Mutating a helical minibinder against a DUF6794 protein

The starting design is a 90-residue minibinder that rests helices 1, 3 and 4 against its target, a DUF6794 domain-containing protein from Bacteroidota. All structures and changes in binding described here are predictions, not measurements.

Target sequence: MRTVITTIFTTIFLITFQFTFGQKVNDKIEKVKLDTIDGVYIPRDLEDCFVQIDKMLNDSLKIEFKKISEEEFTGKTHFGLGIWMRNNWSLWGGSRLSKYFNDKEIYHPDDMSGIILTSYHRKLTNKNIDLESQISYYKAYWKVAEEPKKKDYPKGVKKIEFNSKQHYTLKEKGLPGLLHIQSNSKNEKTWIYDFHFGWKLIDKIELEKLNKTTYENREEIIRKIYNKK

Starting design: MDYEELLAILFRLVAGLDASDEDDEDEDEEERYAYEAVKELIKNVKDEELREEFLRQLEESYERFENEGDKKGFRETLRFIVRYFWRKKR

Folding the sequences together gives this model.
């Protein structure tokens, strides 16, 4: 079993590696409209990805993939079939498939292939794909790290420098969190920003509570400061 | 290195993608530190085949970073591996 799975991943990776090396993206053609790029059919959406992957895998392989966990499957395929999909379906250079994901606010090719691989394994194992939850996870991941732009600052505020070291997990939904705390406050009040909870002006007591959090209690303390359950 | 430190490294690397205009030794030190930390993290993967794959991918991407300046590819490999462990912790 292990040897068969390893051989399959290695074989798929080797085939895709040789086929995609030396290819050059032709910027003169609008790739988001093409059915094929460099002789490779481009899936139009997630379901079409499943059709194409089904053609690439025989029944014996599918049986073996059903025996491993979703996490093990995505971990083992990211650097093989995942690389092939990212390169041959033009997720880096743009394609109708990347546009399908861009319309859902998924922009990184690793996240596109992550959704495809996770969803395919869920299909194989008769589980709910739950695409919206997958999208929410990836959107939160990128959004929590983004510092607010000046146009989004609270009214009357001109300069904020952040210390963005207060990371946590929003445990109910398993979403990433990162609290941004103003580092250049010169008074008894400090601005904080959080993608999930928004802007809040906090006092020195609240800031002291935040500075004493551990990873385990940080979500709870943040919720209390924002007055959320 | 513990899980909280690895998450902090991950978020700092992500936050730096848009803001780093400097060719700065301190930035490269973060990548080298993350390399060593994630290499230790990979030892906790129970499945031997997956552990070997993660280590190989980490080493190869680090070599491209060191020899060819491929910082983006290395950061992408780091991000995937750290996020893999983050999901398992849930």
């Amino acid at each position: 079993m292990r040897t068969v799975i390893t051989t399959i991943f290695t074989t798929i990776f080797l085939i895709t590696f040789q086929f995609t090396f030396g290819q050059k993206v032709n910027d003169k053609i609008e790739k988001v409209k093409l059915d094929t790029i460099d002789g490779v059919y481009i899936p139009r959406d997630l379901e079409d990805c499943f059709v194409q992957i089904d053609k690439m895998l025989n029944d014996s392989l599918k049986i073996e993939f059903k025996k491993i966990s979703e996490e093990e499957f995505t971990g083992k395929t990211h650097f093989g079939l995942g690389i092939w999909m990212r390169n041959n379906w033009s997720l880096w250079g743009g394609s109708r498939l990347s546009k399908y994901f861009n319309d859902k606010e998924i922009y990184h090719p690793d996240d596109m292939s992550g959704i495809i691989l996770t969803s395919y394994h869920r299909k194989l194992t008769n589980k709910n794909i739950d695409l919206e939850s997958q999208i929410s996870y990836y959107k939160a991941y990128w959004k929590v790290a983004e510092e607010p732009k000046k146009k989004d600052y609270p009214k009357g505020v001109k300069k904020i420098e952040f210390n963005s070291k207060q990371h946590y997990t929003l445990k109910e939904k398993g979403l990433p969190g990162l609290l941004h705390i103003q580092s250049n406050s010169k008074n008894e009040k400090t601005w904080i920003y959080d993608f999930h909870f928004g802007w809040k002006l906090i006092d020195k007591i609240e800031l002291e509570k935040l500075n004493k959090t551990t990873y385990e209690n940080r979500e709870e303390i943040i919720r209390k400061i924002y007055n959320k359950k | 290195m513990d899980y909280e430190e690895l998450l902090a490294i991950l978020f700092r690397l992500v936050a730096g993608l848009d803001a780093s205009d400097e060719d700065d030794e301190d930035e490269d030190e973060e990548e080298r530190y993350a390399y060593e930390a994630v290499k230790e993290l990979i030892k906790n993967v129970k499945d031997e085949e997956l552990r070997e794959e993660f280590l190989r991918q980490l080493e190869e991407s680090y070599e491209r970073f060191e020899n060819e300046g491929d910082k983006k590819g290395f950061r992408e490999t780091l991000r995937f591996i750290v996020r893999y462990f983050w999901r398992k912790k849930r």

On binder helix 1, F11 lies against target Y141, V144, H167 and L178. Helix 3 sets L50, F54 and Q57 along target G75, K76 and F79. On helix 4, F80 covers target G75, H78 and F79, R79 lies on target Y141 and W142, and R83 forms a salt bridge with target D111. Each design is made from the best sequence so far, called the parent sequence, and its mutations are kept only if it improves on that parent.

1. With the starting design as the baseline, L10Y+F54M+R90Q sharply lowers predicted affinity. In the parent, binder F54 rests on target G75 and F79, binder R90 hydrogen-bonds to the backbone of target G174, and binder L10 has no lasting contact. The mutant cannot be placed reliably, and the loss cannot be assigned to one mutation.

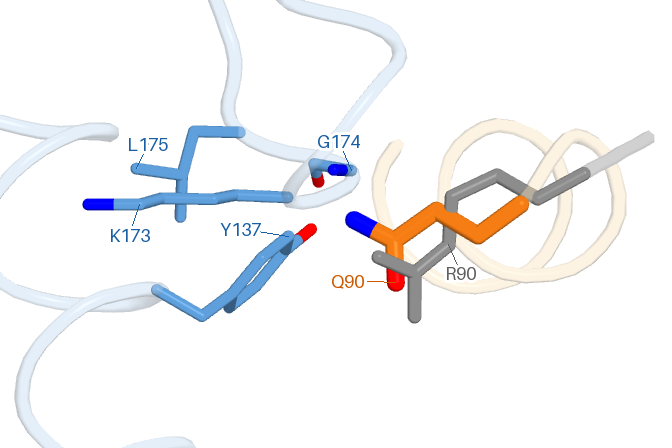
R90Q, laid onto the parent's pose near target Y137, G174 and L175, with the old side chain gray, the new one orange and target residues blue. Throughout, dashed lines are the polar contacts of just the one model drawn; the text counts only contacts that most of the models share.

2. It would seem that E4Q+E76K+F80I leaves predicted affinity much lower. No dependable binding mode emerges. Binder E4 had touched target Y215, and binder E76 target W92 and H108. Isoleucine at binder position 80 may cover target H78 and F79 less well than a flat ring does, but the mutations are not separated.

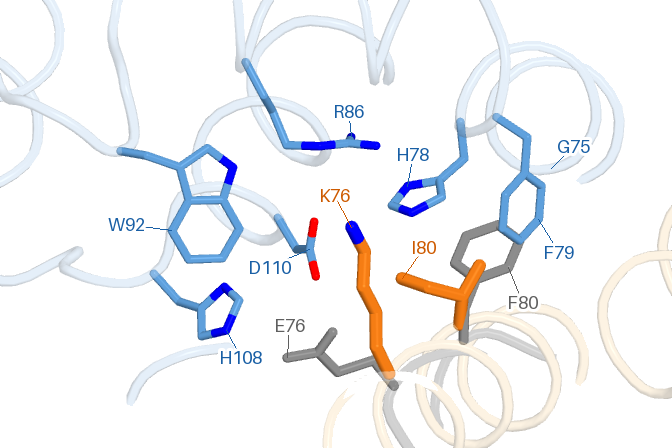
F80I and E76K, with target H78, F79, W92 and H108.

3. R12N is predicted to stabilize the complex. The arginine has no persistent partner, whereas the shorter asparagine settles against target H167 and L178. Binder E5 gains a salt bridge to target R218, and binder D18 engages target Y141 and W142. A better-seated helix 1 apparently outweighs losses elsewhere, including the bridge from binder E49 to target K76. R12N is carried forward.

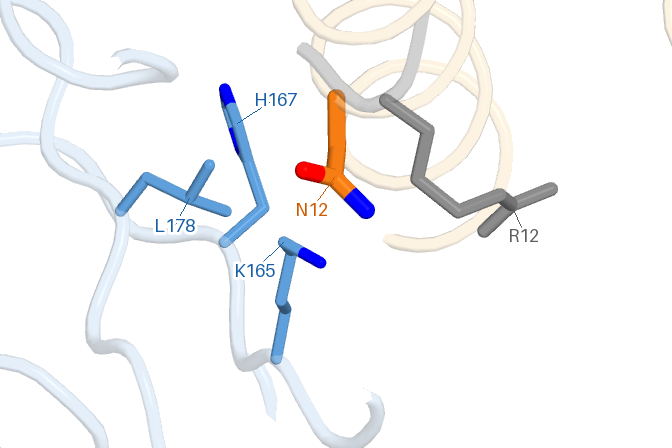
R12N, with the old binder laid onto the new pose beside target K165, H167 and L178.

4. Relative to the parent sequence, I9H lowers computed affinity. Neither side chain holds a contact with the target, so the effect is probably indirect. Helix 1 appears to loosen: binder E5, N12 and A15 lose their respective contacts with target R218, L178 and Y141.

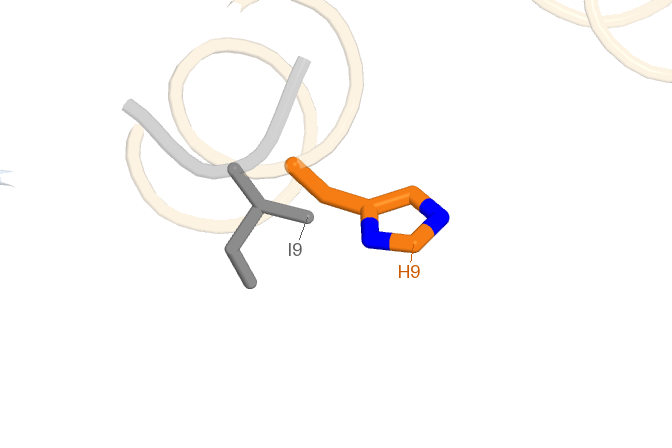
I9H, with no target residue near enough to draw.

5. F11I+D47N+E49S appears to leave modelled affinity far lower. Binder F11 spans target Y141, H167 and P176, while the smaller isoleucine reaches only H167. Binder N47 gives up the salt bridge to target K76, although binder S49 hydrogen-bonds to target E72 and K76. The binder also shifts, and the lost ring and lost charge pair may both contribute.

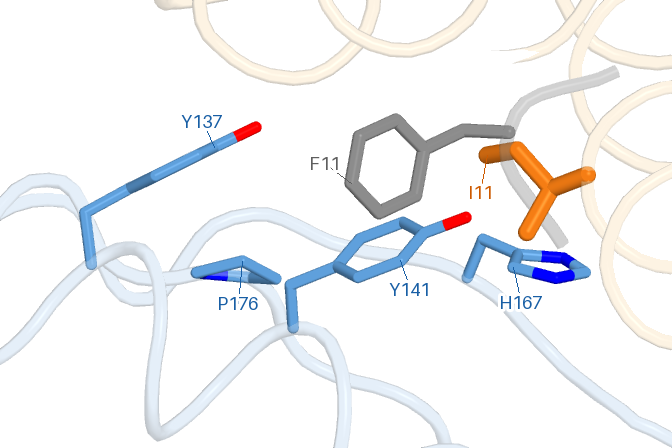
F11I, with target Y137, Y141, H167 and P176.

6. The predicted outcome of D18F is a less stable complex. Binder D18 hydrogen-bonds to target Y141 and touches target W142, while phenylalanine keeps hold of neither. Although the patch is aromatic, this position seems better served by an acceptor for the tyrosine hydroxyl than by another ring.

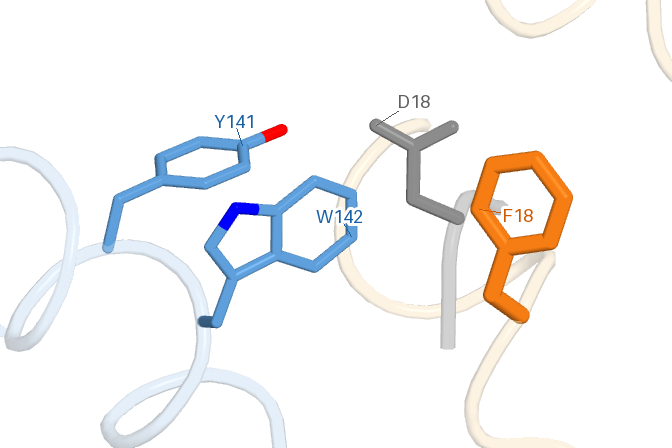
D18F, with target Y141 and W142.

7. Against the parent sequence, E76I+F80Q+K89R greatly lowers predicted affinity, and the binder's placement becomes uncertain. Binder E76 and K89 only graze the target in the parent, whereas binder F80 sits on target G75, H78 and F79. Exchanging that ring for a polar amide is a plausible cause, though it is not tested alone.

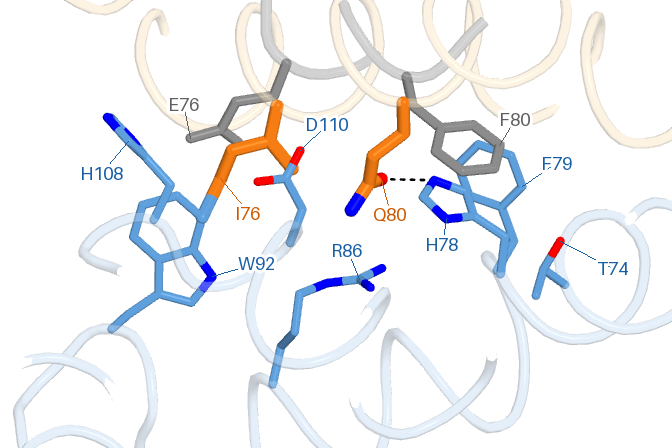
F80Q and E76I, with target H78, F79, W92 and D110.

8. It would seem that R79D leaves computed affinity far lower. In this parent, binder R79 hydrogen-bonds to target H108, pairs with target D110 and lies on target Y141 and W142. The mutant gives no trustworthy pose. Aspartate is presumably too short to cover the rings, and its charge may be repelled by target D110.

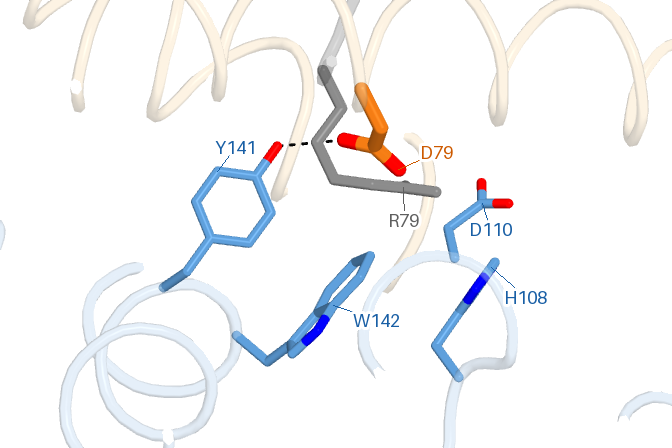
R79D, with target H108, D110, Y141 and W142.

9. E76R+W86Y+K89R stabilizes the modelled complex. Where glutamate barely reached the surface, binder R76 lies on target W92 and forms a salt bridge with target D110, despite the like charge of target R86 nearby. Binder Y86 keeps the tryptophan's contacts with target Y137 and P176 and hydrogen-bonds to target T169, while binder R89 remains peripheral. The new polar pairings could explain the gain, but the credit belongs to the set, and all three mutations enter the parent sequence.

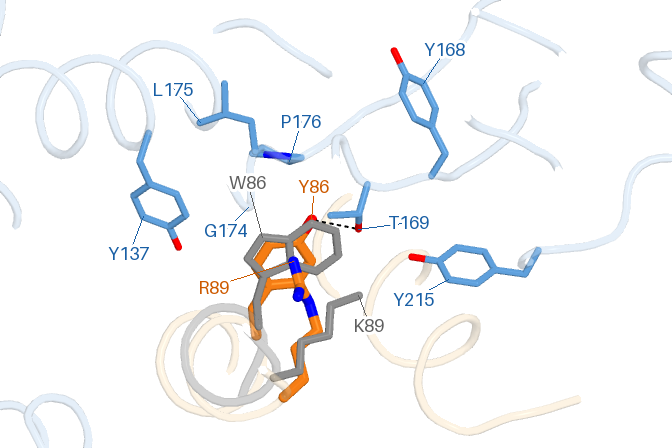
W86Y and K89R, with target Y137, T169, G174 and P176.

10. With the new parent as the baseline, L13V+E53L+Q57E keeps predicted affinity about level. Binder position 13 stays off the interface, and binder positions 53 and 57 touch target F79 both before and after. These flanking contacts seem to tolerate different chemistries, although opposing effects could cancel.

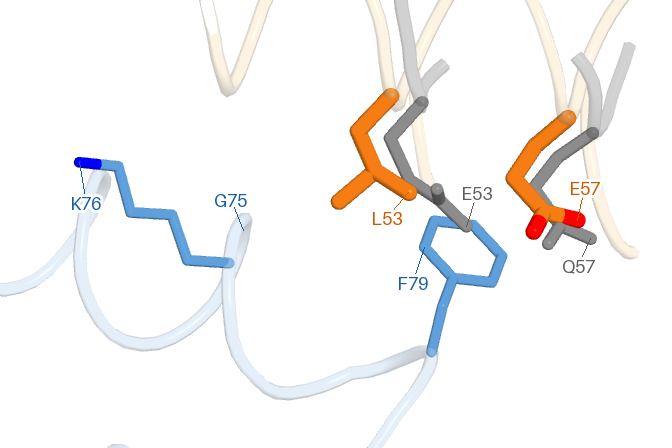
E53L and Q57E, with target G75, K76 and F79.

11. N12K+L50I+R89K seems to leave expected affinity lower. Binder N12 hydrogen-bonds to target H167 and the backbone of target G177, but lysine finds no stable partner, much like the original arginine. Binder I50 retains target G75 and K76 and adds E72, binder K89 loses a faint contact, and the pose moves. Losing the amide is a reasonable but unproven explanation.

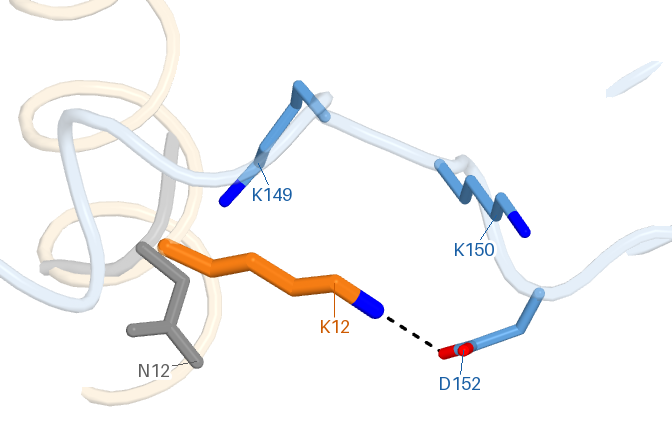
N12K, with the old binder laid onto the new pose near target K149, K150 and D152.

12. I9H, made in the current parent, is predicted to destabilize the complex. Here binder I9 touches target H167, and histidine does not. Target Y215 also loses binder E5 while gaining binder R89. Together with design 4, this suggests that the nonpolar isoleucine helps seat helix 1 whether or not it touches the target.

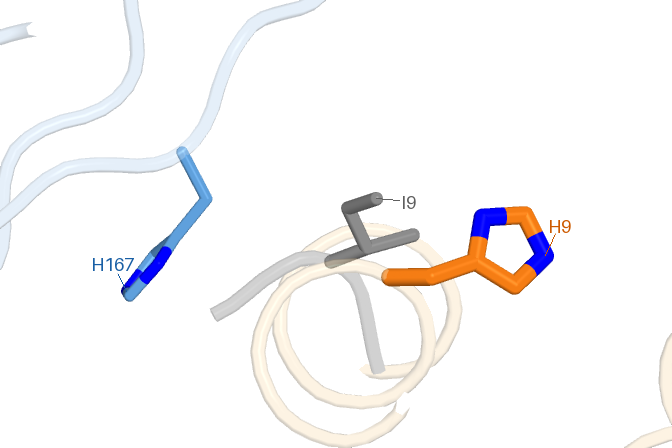
I9H, with target H167.

13. Compared with the parent sequence, E5Q+F54N+Y86W steeply lowers computed affinity. Neutral binder Q5 loses target Y215 and the salt bridge to target R218, and binder N54 only brushes target F79. Binder W86 lies on target H167, away from the tyrosine's partners, target Y137, T169 and P176. Separate parts of the interface change at once, so their shares are unknown.

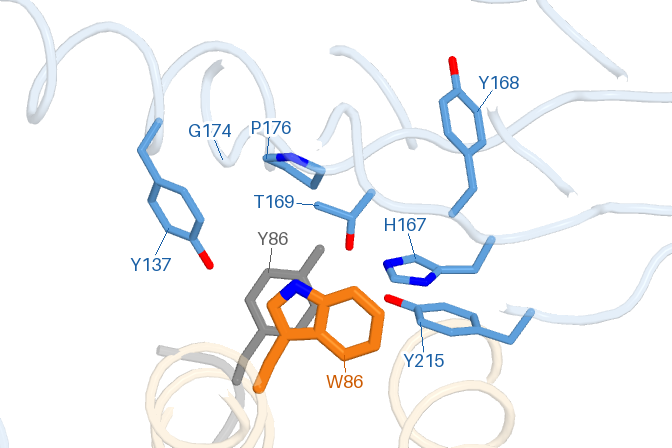
Y86W, with target Y137, H167, T169 and P176.

14. It would seem that R83L leaves predicted affinity lower. Leucine keeps contact with target Y141 and trades target Y138 for Y137, but it cannot pair with target D111. Binder R79 takes up that salt bridge, apparently without making good the loss. The site seems to favor a positive charge as well as a carbon chain.

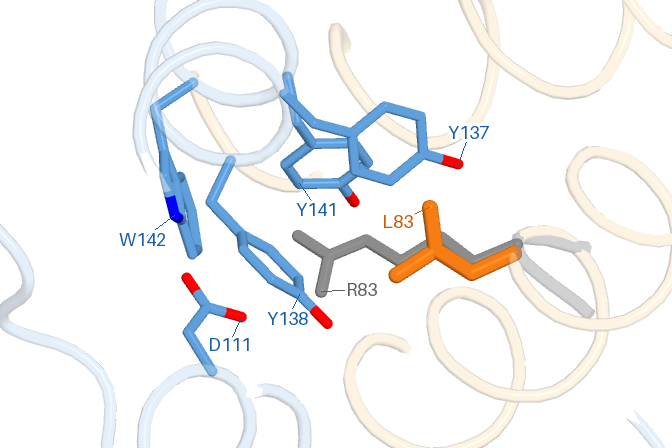
R83L, with target D111, Y137, Y138 and Y141.

15. The computed outcome of R76M is a less stable complex. Methionine still lies on target W92 and avoids the like charge of target R86, but it forfeits the salt bridge to target D110. That attraction is probably worth more than the neighboring repulsion costs.

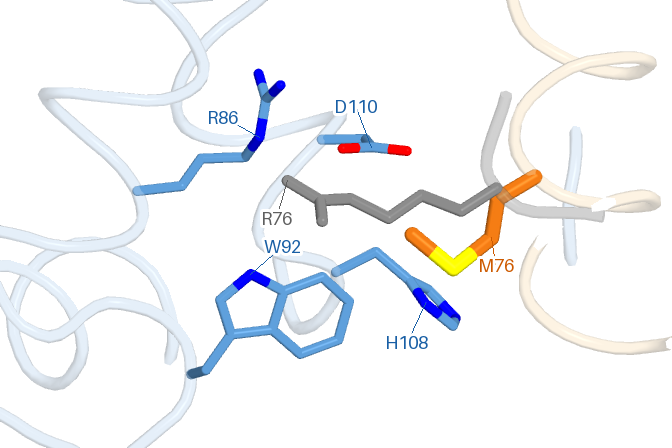
R76M, with target R86, W92, H108 and D110.

16. With the parent sequence as the baseline, R79E+R83K+R89I greatly lowers modelled affinity. Binder E79 still hydrogen-bonds to target H108 but leaves target Y141 and W142. Binder K83 keeps the bridge to target D111 but loses target Y138, and binder I89 stays marginal. The pose shifts, and binder R76 no longer pairs with target D110. Charge reversal beside the target's aspartates is a likely contributor, in keeping with design 8.

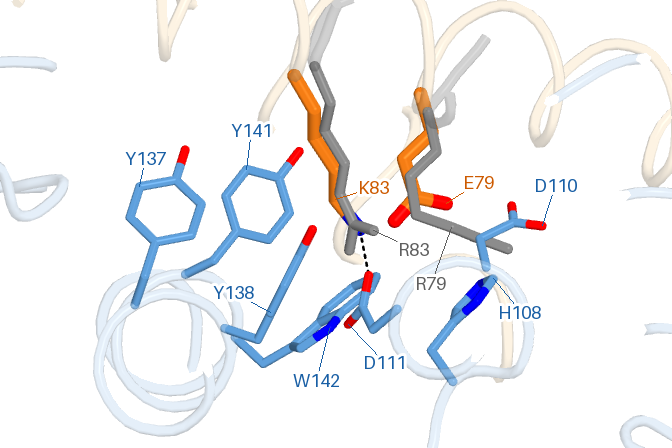
R83K and R79E, with target H108, D110, D111, Y141 and W142.

17. R79V appears to leave predicted affinity much lower. Valine keeps none of the arginine's contacts with target H108, Y141 and W142. Since a neutral replacement is also costly, repulsion is unlikely to be the whole explanation for the acidic mutants. Arginine's reach and its flat, cationic head probably matter as well.

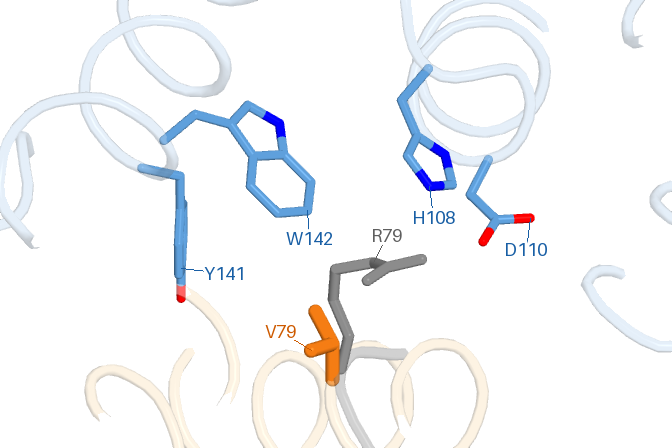
R79V, with target H108, D110, Y141 and W142.

18. A8T+D18E+Q57M is predicted to destabilize the complex severely. In the parent, binder A8 meets target Y215, binder D18 target Y141 and W142, and binder Q57 target F79. Extra bulk at position 8 or extra length at 18 might unseat helix 1, but without a reliable pose the contacts cannot explain the result.

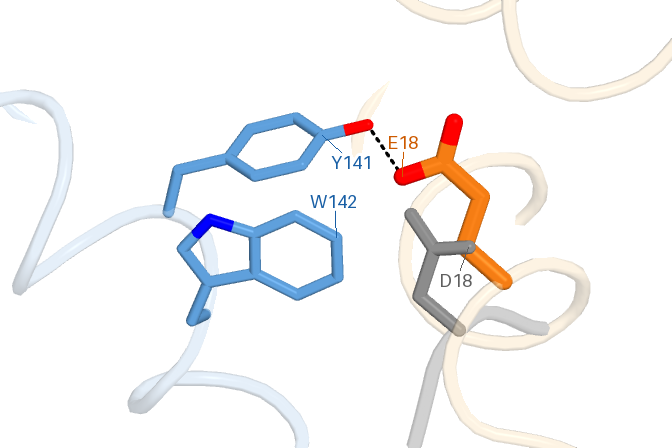
D18E, with target Y141 and W142.

The best sequence overall is design 9, which carries R12N+E76R+W86Y+K89R. It is predicted to bind better than the starting design, and its interface is modelled with confidence.

Final design: MDYEELLAILFNLVAGLDASDEDDEDEDEEERYAYEAVKELIKNVKDEELREEFLRQLEESYERFENEGDKKGFRRTLRFIVRYFYRKRR

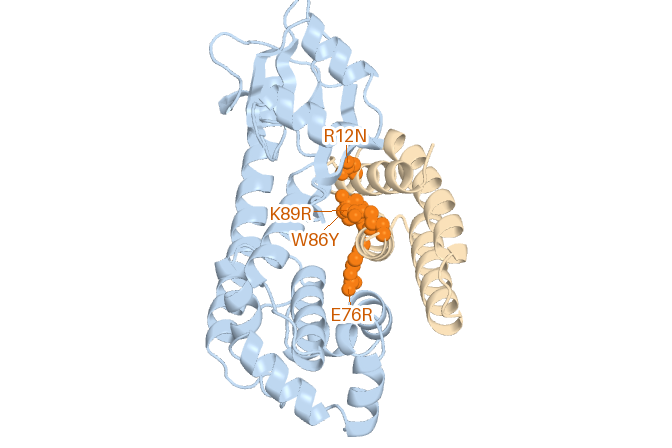
The final complex, with the target pale blue, the binder pale orange and the side chains of R12N, E76R, W86Y and K89R as orange spheres.

The predictions favor long, positive side chains where target D110 and D111 adjoin the rings of target W92, Y138, Y141 and W142. Arginine suits this mixed surface at binder positions 76, 79 and 83, since it can both pair with a carboxylate and lie against a ring. Single mutations support each position, with 79 the most sensitive. Acidic or purely hydrophobic residues are best avoided here.

On binder helix 1, the predictions favor short polar residues at 12 and 18: asparagine for target H167 and G177, and aspartate for target Y141. They prefer isoleucine to histidine at binder position 9, and disfavor a long cation at 12 or phenylalanine at 18.

Less directly, because the evidence comes from combined mutations, they favor keeping the aromatic rings of binder F54 and F80 over target G75 and F79, those of binder F11 and Y86 against target Y137 and P176, and the acid of binder E5 opposite target R218. Binder positions 13, 53 and 57 appear more forgiving, whereas every design that replaces an interface phenylalanine with a nonaromatic residue is predicted to bind far more weakly.